Swapping residues in a minibinder for ribosome-binding factor A

The target was ribosome-binding factor A from the PVC group of bacteria, possibly a single domain of it: MGVDRLQRLDSLLKRVIAESMHTVMQGDTVAPGLITVTGVKCGKDLRDATVDVSVFGDDKLKETAIHHLQHNARKFQAIINREVRMKFTPRLCFKLDLSLEKGDEVLAILDKLPPVKD

The starting minibinder had 93 residues: SLFDSLREIYEKYKNGDPYYLMAALAVILVERAPGKYSSAVVREIKRIFRKAIRKVRRLRKEAGEDTPELRRALEREMRKMFNELMALLEANQ

Predicted starting complex, target first:
């Protein structure tokens, strides 16, 4: 698979995971609105994908969120299987994106606000 | 209504962690106002938040520690940010 196609796949996976966050994490102790997908990188063999997430909260909440996301990985994978044309649905590994300060975590949430369409 | 929800969040968290207040306001906007505002208004919303974040960072750096004066200054900045946000949203209903 060419670099261009893999980058398009990463972007598609990021969108699908982000859009399914509220459904998959419904009723979770970590409010899904505080979880932001900051990146997805699918491996070259398409068997695994790393999902980087920013979580607004203290260290305990961040670790709880990662644990819960990973526990629900199969639900995300089922949605991907239905919505994304792939030979294999990649196995998801959720990792905290700790590169953001609290102010930047707020802006990452706000970046999810789409403007009115045409 | 969106405005009622934003005001409820502000009143609940205005005397607490300014980042938590701003995160909660951002969550409400994302959940209840997707596709409601033009690109220009969305950029202005982001500018209001960025300005408030810069002011919080500056105030904390200048104070060095958590003092009653710092808390009052942070509360004033959150009130300014909230009022600016509400005025923008009301003007663009």
């Amino acid at each position: 698979m060419g670099v261009d196609r893999l980058q398009r796949l990463d972007s598609l996976l990021k969108r699908v995971i982000a859009e399914s966050m509220h459904t998959v994490m419904q009723g979770d102790t970590v409010a899904p609105g505080l979880i932001t997908v900051t990146g997805v990188k699918c491996g070259k063999d398409l068997r695994d994908a790393t999902v980087d997430v920013s979580v607004f909260g203290d260290d305990k909440l961040k670790e709880t969120a990662i644990h819960h996301l990973q526990h629900n990985a199969r639900k995300f994978q089922a949605i991907i299987n239905r919505e994304v044309r792939m030979k294999f649905t990649p196995r998801l590994c959720f990792k905290l994106d700790l590169s953001l300060e609290k102010g930047d975590e707020v802006l990452a949430i706000l970046d999810k606000l789409p403007p009115v369409k045409d | 209504s969106l405005f009622d929800s934003l005001r409820e969040i502000y009143e609940k968290y205005k005397n607490g962690d300014p980042y938590y207040l701003m995160a909660a306001l951002a969550v409400i906007l994302v959940e209840r106002a997707p596709g409601k505002y033009s690109s220009a208004v969305v950029r202005e919303i982001k500018r209001i938040f960025r300005k408030a974040i810069r002011k919080v960072r500056r105030l904390r750096k200048e104070a060095g520690e958590d003092t009653p004066e710092l808390r009052r200054a942070l509360e004033r900045e959150m009130r300014k940010m909230f009022n600016e946000l509400m005025a923008l949203l009301e003007a663009n209903q």

The site centred on the target's helix from K102 to K112, together with the tail from L113 to V116 and a patch formed by H22, G33 and F56. The binder laid its second and third helices against the target helix, while the loop between them made backbone hydrogen bonds to the tail. All structures were computed, and the effect of each swap was inferred from the modelled interface rather than measured. Each candidate was made from the incumbent, the best design up to that point.

The first candidate carried I45→V, in the binder's third helix, where isoleucine rested against target L110. Predicted binding was essentially unchanged, and the starting design remained the incumbent. Valine still reached L110, suggesting that a slightly smaller hydrophobic side chain could do the same job.

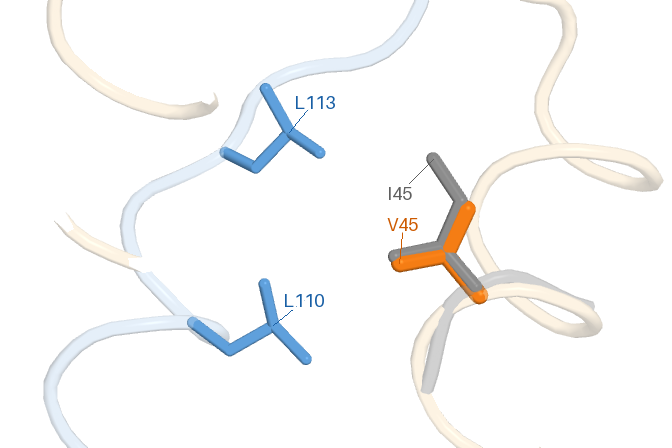
I45→V beside target L110 and L113, with the old side chain in gray, the new one in orange and target residues in blue. These views use one predicted model apiece and draw its polar contacts as dashes; the description keeps to bonds found in a majority of the models.

Y19→F + M22→L altered the second helix, where Y19 lay against target F56, K102 and G103, and M22 met target V106. The pair was predicted to diminish binding and was dropped. L22 kept its V106 contact, but F19 traded F56 for target E101, and binder V27 lost target G33. Removing the hydroxyl or introducing a branched side chain may have shifted how the helix sat.

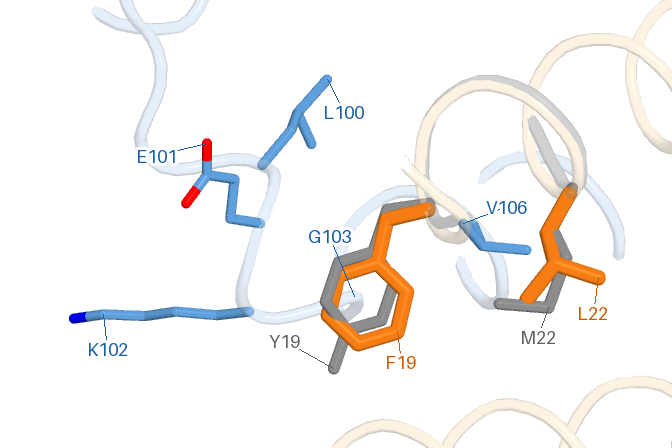
Y19→F + M22→L near target E101, K102, G103 and V106, with the old binder overlaid on the new pose.

In Y20→D + E75→R, the second-helix tyrosine had leaned on target F56, while E75, in the fourth helix, had no steady partner on the target. Binding was predicted to stay about level, so neither swap was kept. D20 touched F56 and target G57 and hydrogen-bonded to the G57 backbone. With two swaps made together, the aspartate's own effect could not be separated out.

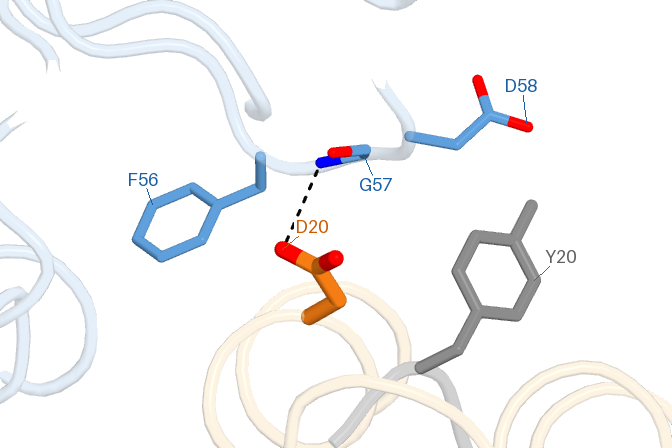
Y20→D beside target F56, G57 and D58.

M22→H + A23→L replaced neighbours that touched target V106 and F56, respectively. The predicted effect on binding was negligible, and the incumbent stood. Both new side chains met V106, and binder Y19 and Y20 came away from F56. Meanwhile Y19 gained a hydrogen bond to target E105, and binder R57 found target D97 and S99. These polar contacts may have offset the lost packing.

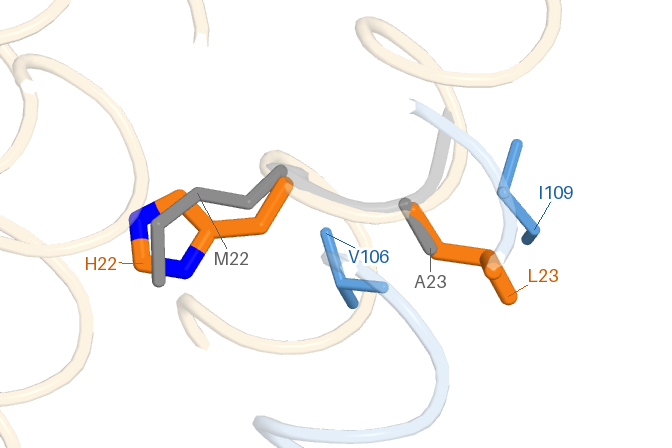
M22→H + A23→L near target V106 and I109, with the old binder overlaid on the new pose.

P34→Y + K61→E changed a loop proline lying against target P114 and a third-helix lysine with no lasting target contact. This candidate was predicted to boost binding and became the incumbent. Y34 also lay against P114, and E61 found no steady partner. Aromatic rings often stack well on proline, and a charge reversal can act at a distance, but the contacts did not show which swap helped.

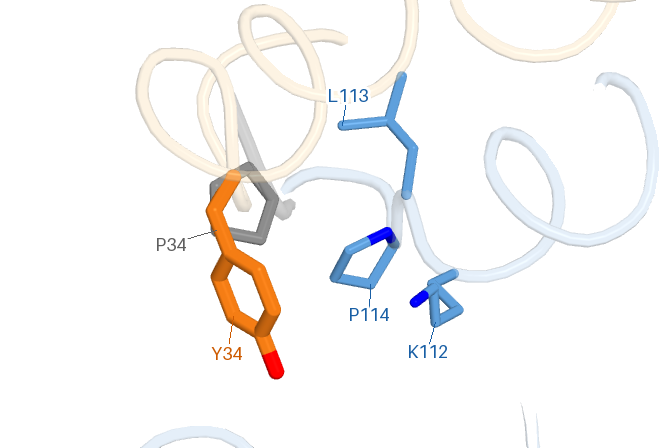
P34→Y beside target K112, L113 and P114.

Y34→G then removed the ring that rested on target P114. Modelled binding hardly moved, and the incumbent kept its tyrosine. Glycine only grazed target L113 and P114, which suggested that side-chain packing at binder position 34 contributed little.

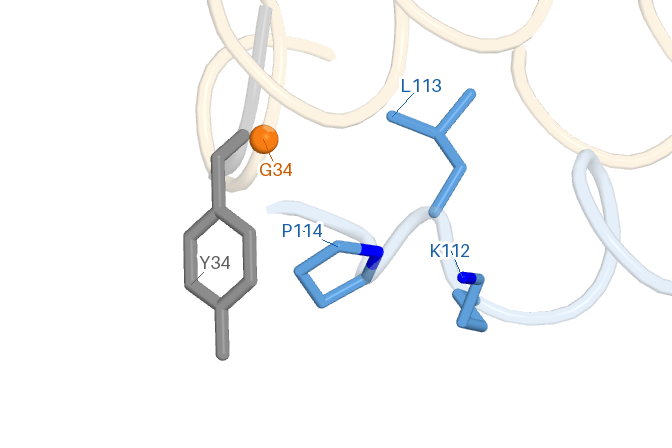
Y34→G beside target K112, L113 and P114.

E31→N + I45→Q replaced a second-helix glutamate, by then only brushing target H22, and the isoleucine on target L110. Together they were predicted to diminish binding sharply and were discarded. N31 still brushed H22, but Q45 left L110 and only skimmed target L113, and the backbone hydrogen bond from binder G35 to target P114 disappeared. Since valine had been tolerated at position 45, a polar amide among leucines was a plausible cause, although N31 could have contributed.

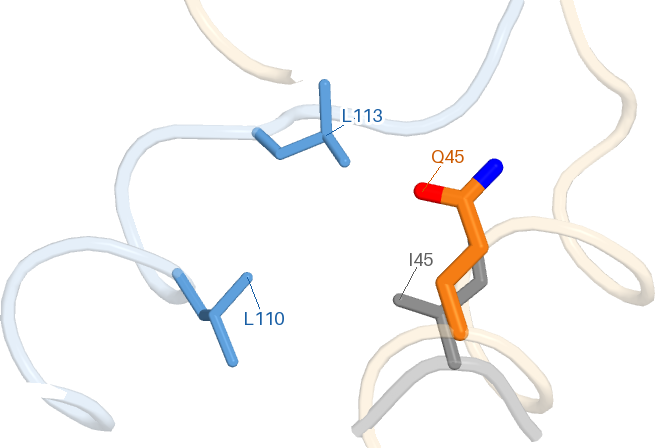
I45→Q beside target L110 and L113.

Y20→V + V27→N changed the tyrosine on target F56 and a second-helix valine that met target G33 and I109. Predicted binding fell steeply, leaving the incumbent in place. V20 scarcely reached F56, N27 kept only I109, and binder I45 lost target L110. Either the missing aromatic surface or the amide in a nonpolar spot, or both, could have loosened the fit.

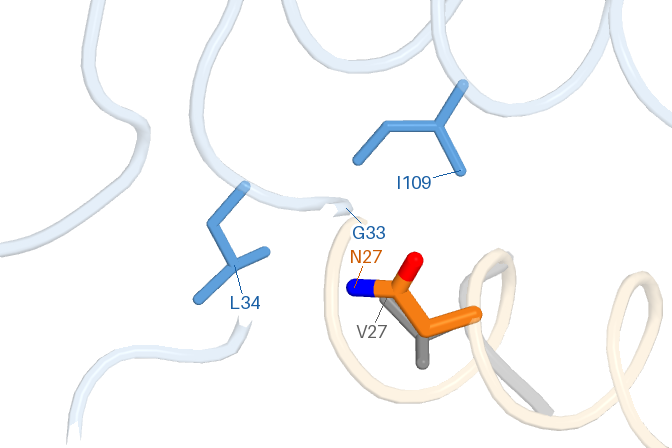
V27→N beside target G33, L34 and I109.

In Y37→F + I53→N, the loop tyrosine had bonded through its backbone to target V116, and the third-helix isoleucine had covered target G103, V106 and L107. No clear change in binding was predicted, and the pair was set aside. F37 kept the backbone bond, while N53 retained only G103, hydrogen-bonding to its backbone. Binder E31 gained a hydrogen bond to target H22 as binder G35 lost its bond to target P114. The new bonds perhaps made up for the reduced packing.

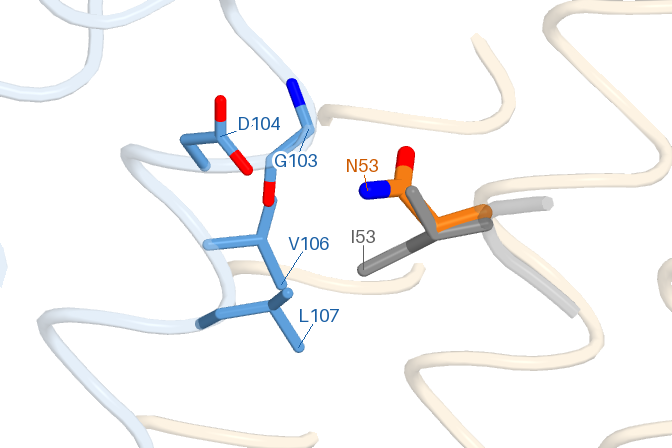
I53→N beside target G103, D104, V106 and L107.

K12→E + Y37→F paired the same loop swap, next to target V116, with a charge reversal at a first-helix position lacking steady target contact. Again predicted binding held level and the incumbent stayed. E12 remained unengaged, F37 kept its bond, and the same gain at binder E31 and loss at G35 recurred. The tyrosine hydroxyl seemed dispensable, as would suit a contact made by the backbone.

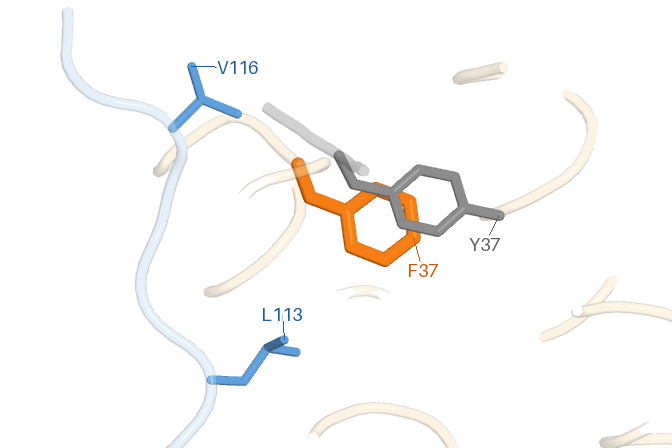
Y37→F beside target L113 and V116.

I45→V came up again, now alongside Y34 and E61, shortening the side chain on target L110. It was predicted to be neutral for binding and was not adopted. Valine once more held L110, supporting the idea that hydrophobic character mattered more here than exact size.

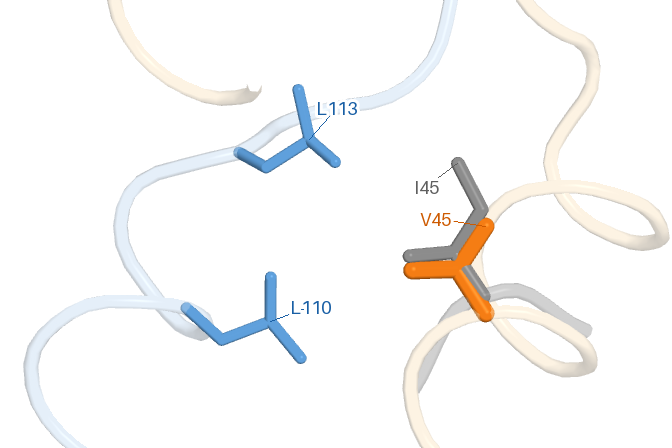
I45→V beside target L110 and L113.

M22→Y put an aromatic ring in place of the methionine against target V106. The swap was predicted to boost binding and was carried forward. Yet Y22 made only glancing contact with V106, and the salt bridge between binder D17 and target K102 was lost. The gain belonged to this swap alone, but the contacts did not explain it.

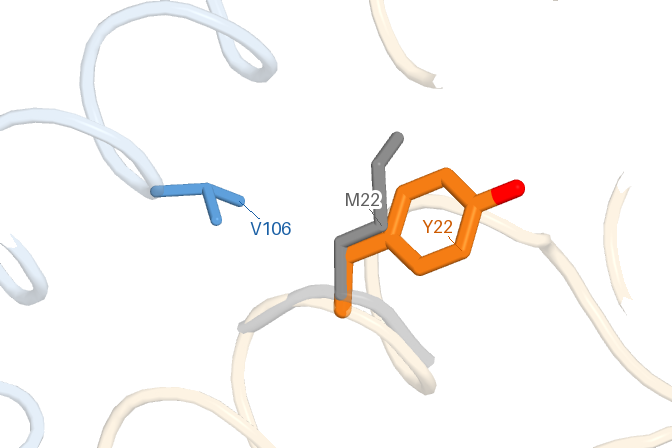
M22→Y beside target V106.

A23→S added a hydroxyl to the small side chain facing target F56. That was predicted to diminish binding greatly, and alanine stayed. The candidate could not be placed reliably on the target, so its contacts were unknown. The larger leucine had been tolerated in an earlier pair, so serine's polarity or weaker preference for helices was a likelier cause than its size.

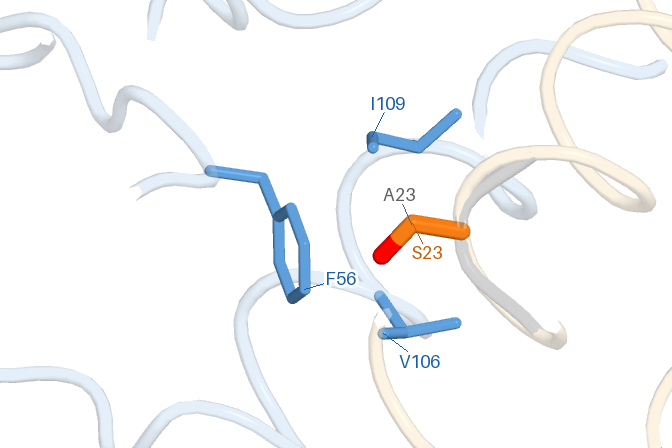
A23→S near target F56, V106 and I109, with the variant overlaid on the earlier design's pose.

I28→A + Y34→P trimmed a second-helix residue with no steady target contact and restored proline where tyrosine lay on target P114. A predicted boost in binding made this the new incumbent. P34 touched P114 as before, and A28 gained no partner, so the contacts offered no explanation. Given how little glycine had mattered at position 34, an indirect effect of A28 on the binder's own packing was possible, but neither swap was tested alone.

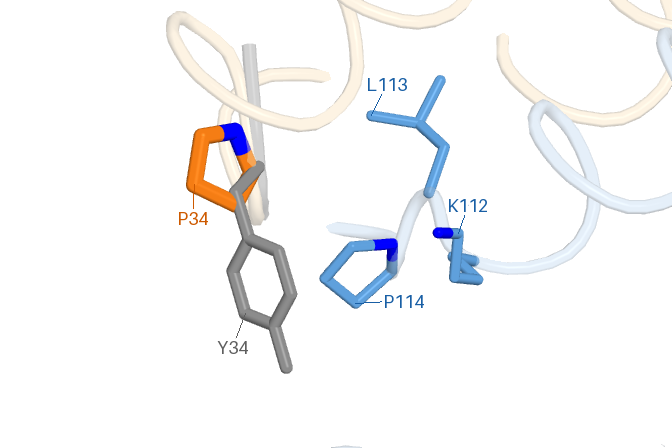
Y34→P beside target K112, L113 and P114.

G35→I + I53→S replaced the loop glycine bonded to the backbone of target P114 and the isoleucine over target G103, V106 and L107. These swaps were predicted to diminish binding and were not kept. I35 made no steady contact, and S53 merely brushed G103. Binder K36 took over P114 from P34, and binder V42 lost target P115. A branched residue may have distorted the loop, while serine gave up packing without the hydrogen bond that asparagine had supplied.

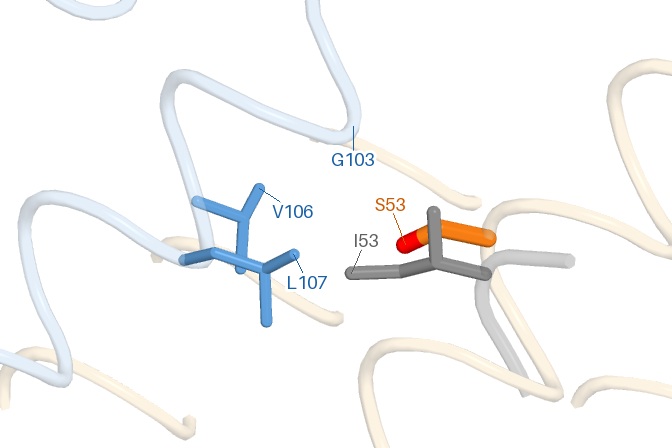
I53→S beside target G103, V106 and L107.

Y20→D, this time alone, removed the ring lying on target F56. A large loss of binding was predicted, and the incumbent was retained. D20 again touched F56 and bonded to the backbone of target G57, while binder E31 stopped packing against target H22. The same aspartate contacts had earlier accompanied a neutral result, so the difference presumably arose from the absence of E75→R or from the swaps adopted since.

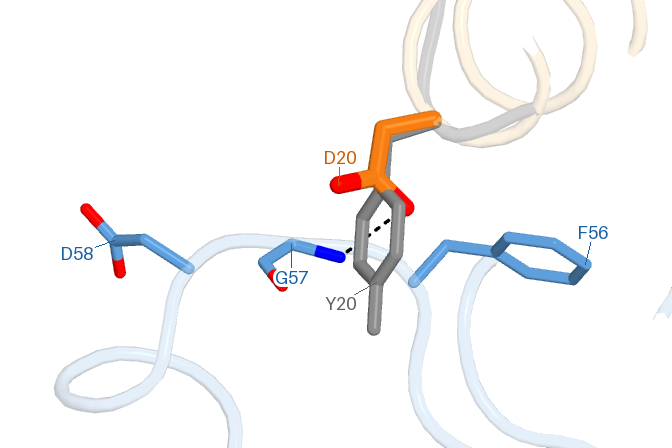
Y20→D near target F56, G57 and D58, with the old binder overlaid on the new pose.

V27→L + F49→M changed the valine against target G33 and I109 and a third-helix phenylalanine on target V106 and L110. The combination was predicted to diminish binding severely and was rejected. No dependable arrangement of the complex emerged. Both replacements were hydrophobic, which suggested that shape mattered at one or both positions: leucine might have crowded the valine's space, or flexible methionine might have filled in poorly for a flat ring.

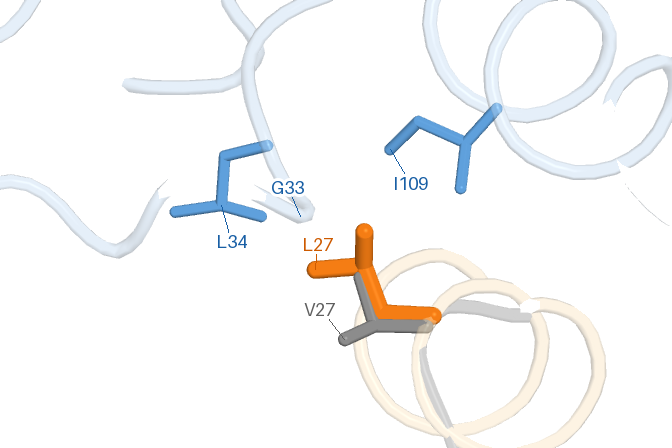
V27→L near target G33, L34 and I109, with the variant overlaid on the earlier design's pose.

The best design overall carried M22→Y + I28→A + K61→E, with position 34 back at proline. Its interface was modelled with confidence, and it was predicted to bind far better than the starting design. Of its three new residues, only Y22 contacted the target, resting on V106 in this model.

Its sequence was: SLFDSLREIYEKYKNGDPYYLYAALAVALVERAPGKYSSAVVREIKRIFRKAIRKVRRLREEAGEDTPELRRALEREMRKMFNELMALLEANQ

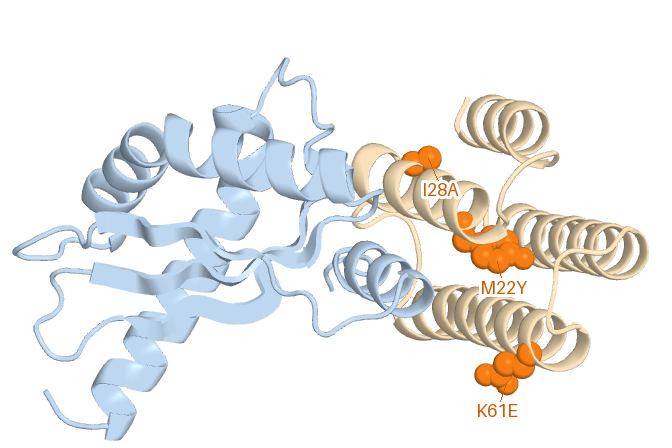
The whole final complex, with the target in pale blue, the binder in pale orange and side chains that differ from the start as orange spheres.

For this target, the predictions favored a hydrophobic binder face over target V106, L107, I109, L110 and L113, supplied mainly by A26, V27, V30, V42, I45, F49 and I53, with tyrosine preferred to methionine at position 22. Binder Y19, Y20 and A23 covered target F56, and the safest choices there were to keep both tyrosines and a nonpolar residue at 23. Position 45 accepted isoleucine or valine, and position 53 tolerated an asparagine that bonded to the target backbone. Around this face, binder K46 and R57, neither of them varied, formed salt bridges with target D111 and E101, and binder E31 bonded to target H22. The binder's loop held the target's tail largely through backbone bonds, leaving some freedom in the side chains at 34 and 37.

The predictions argued against serine at binder position 23 and, in the final design, aspartate at 20. They also disfavored pairs of swaps that put an amide at 27 or 45, reshaped 27 and 49 or 19 and 22 (as F19 with L22), or combined a bulky residue at 35 with serine at 53, although the blame within those pairs remained unresolved.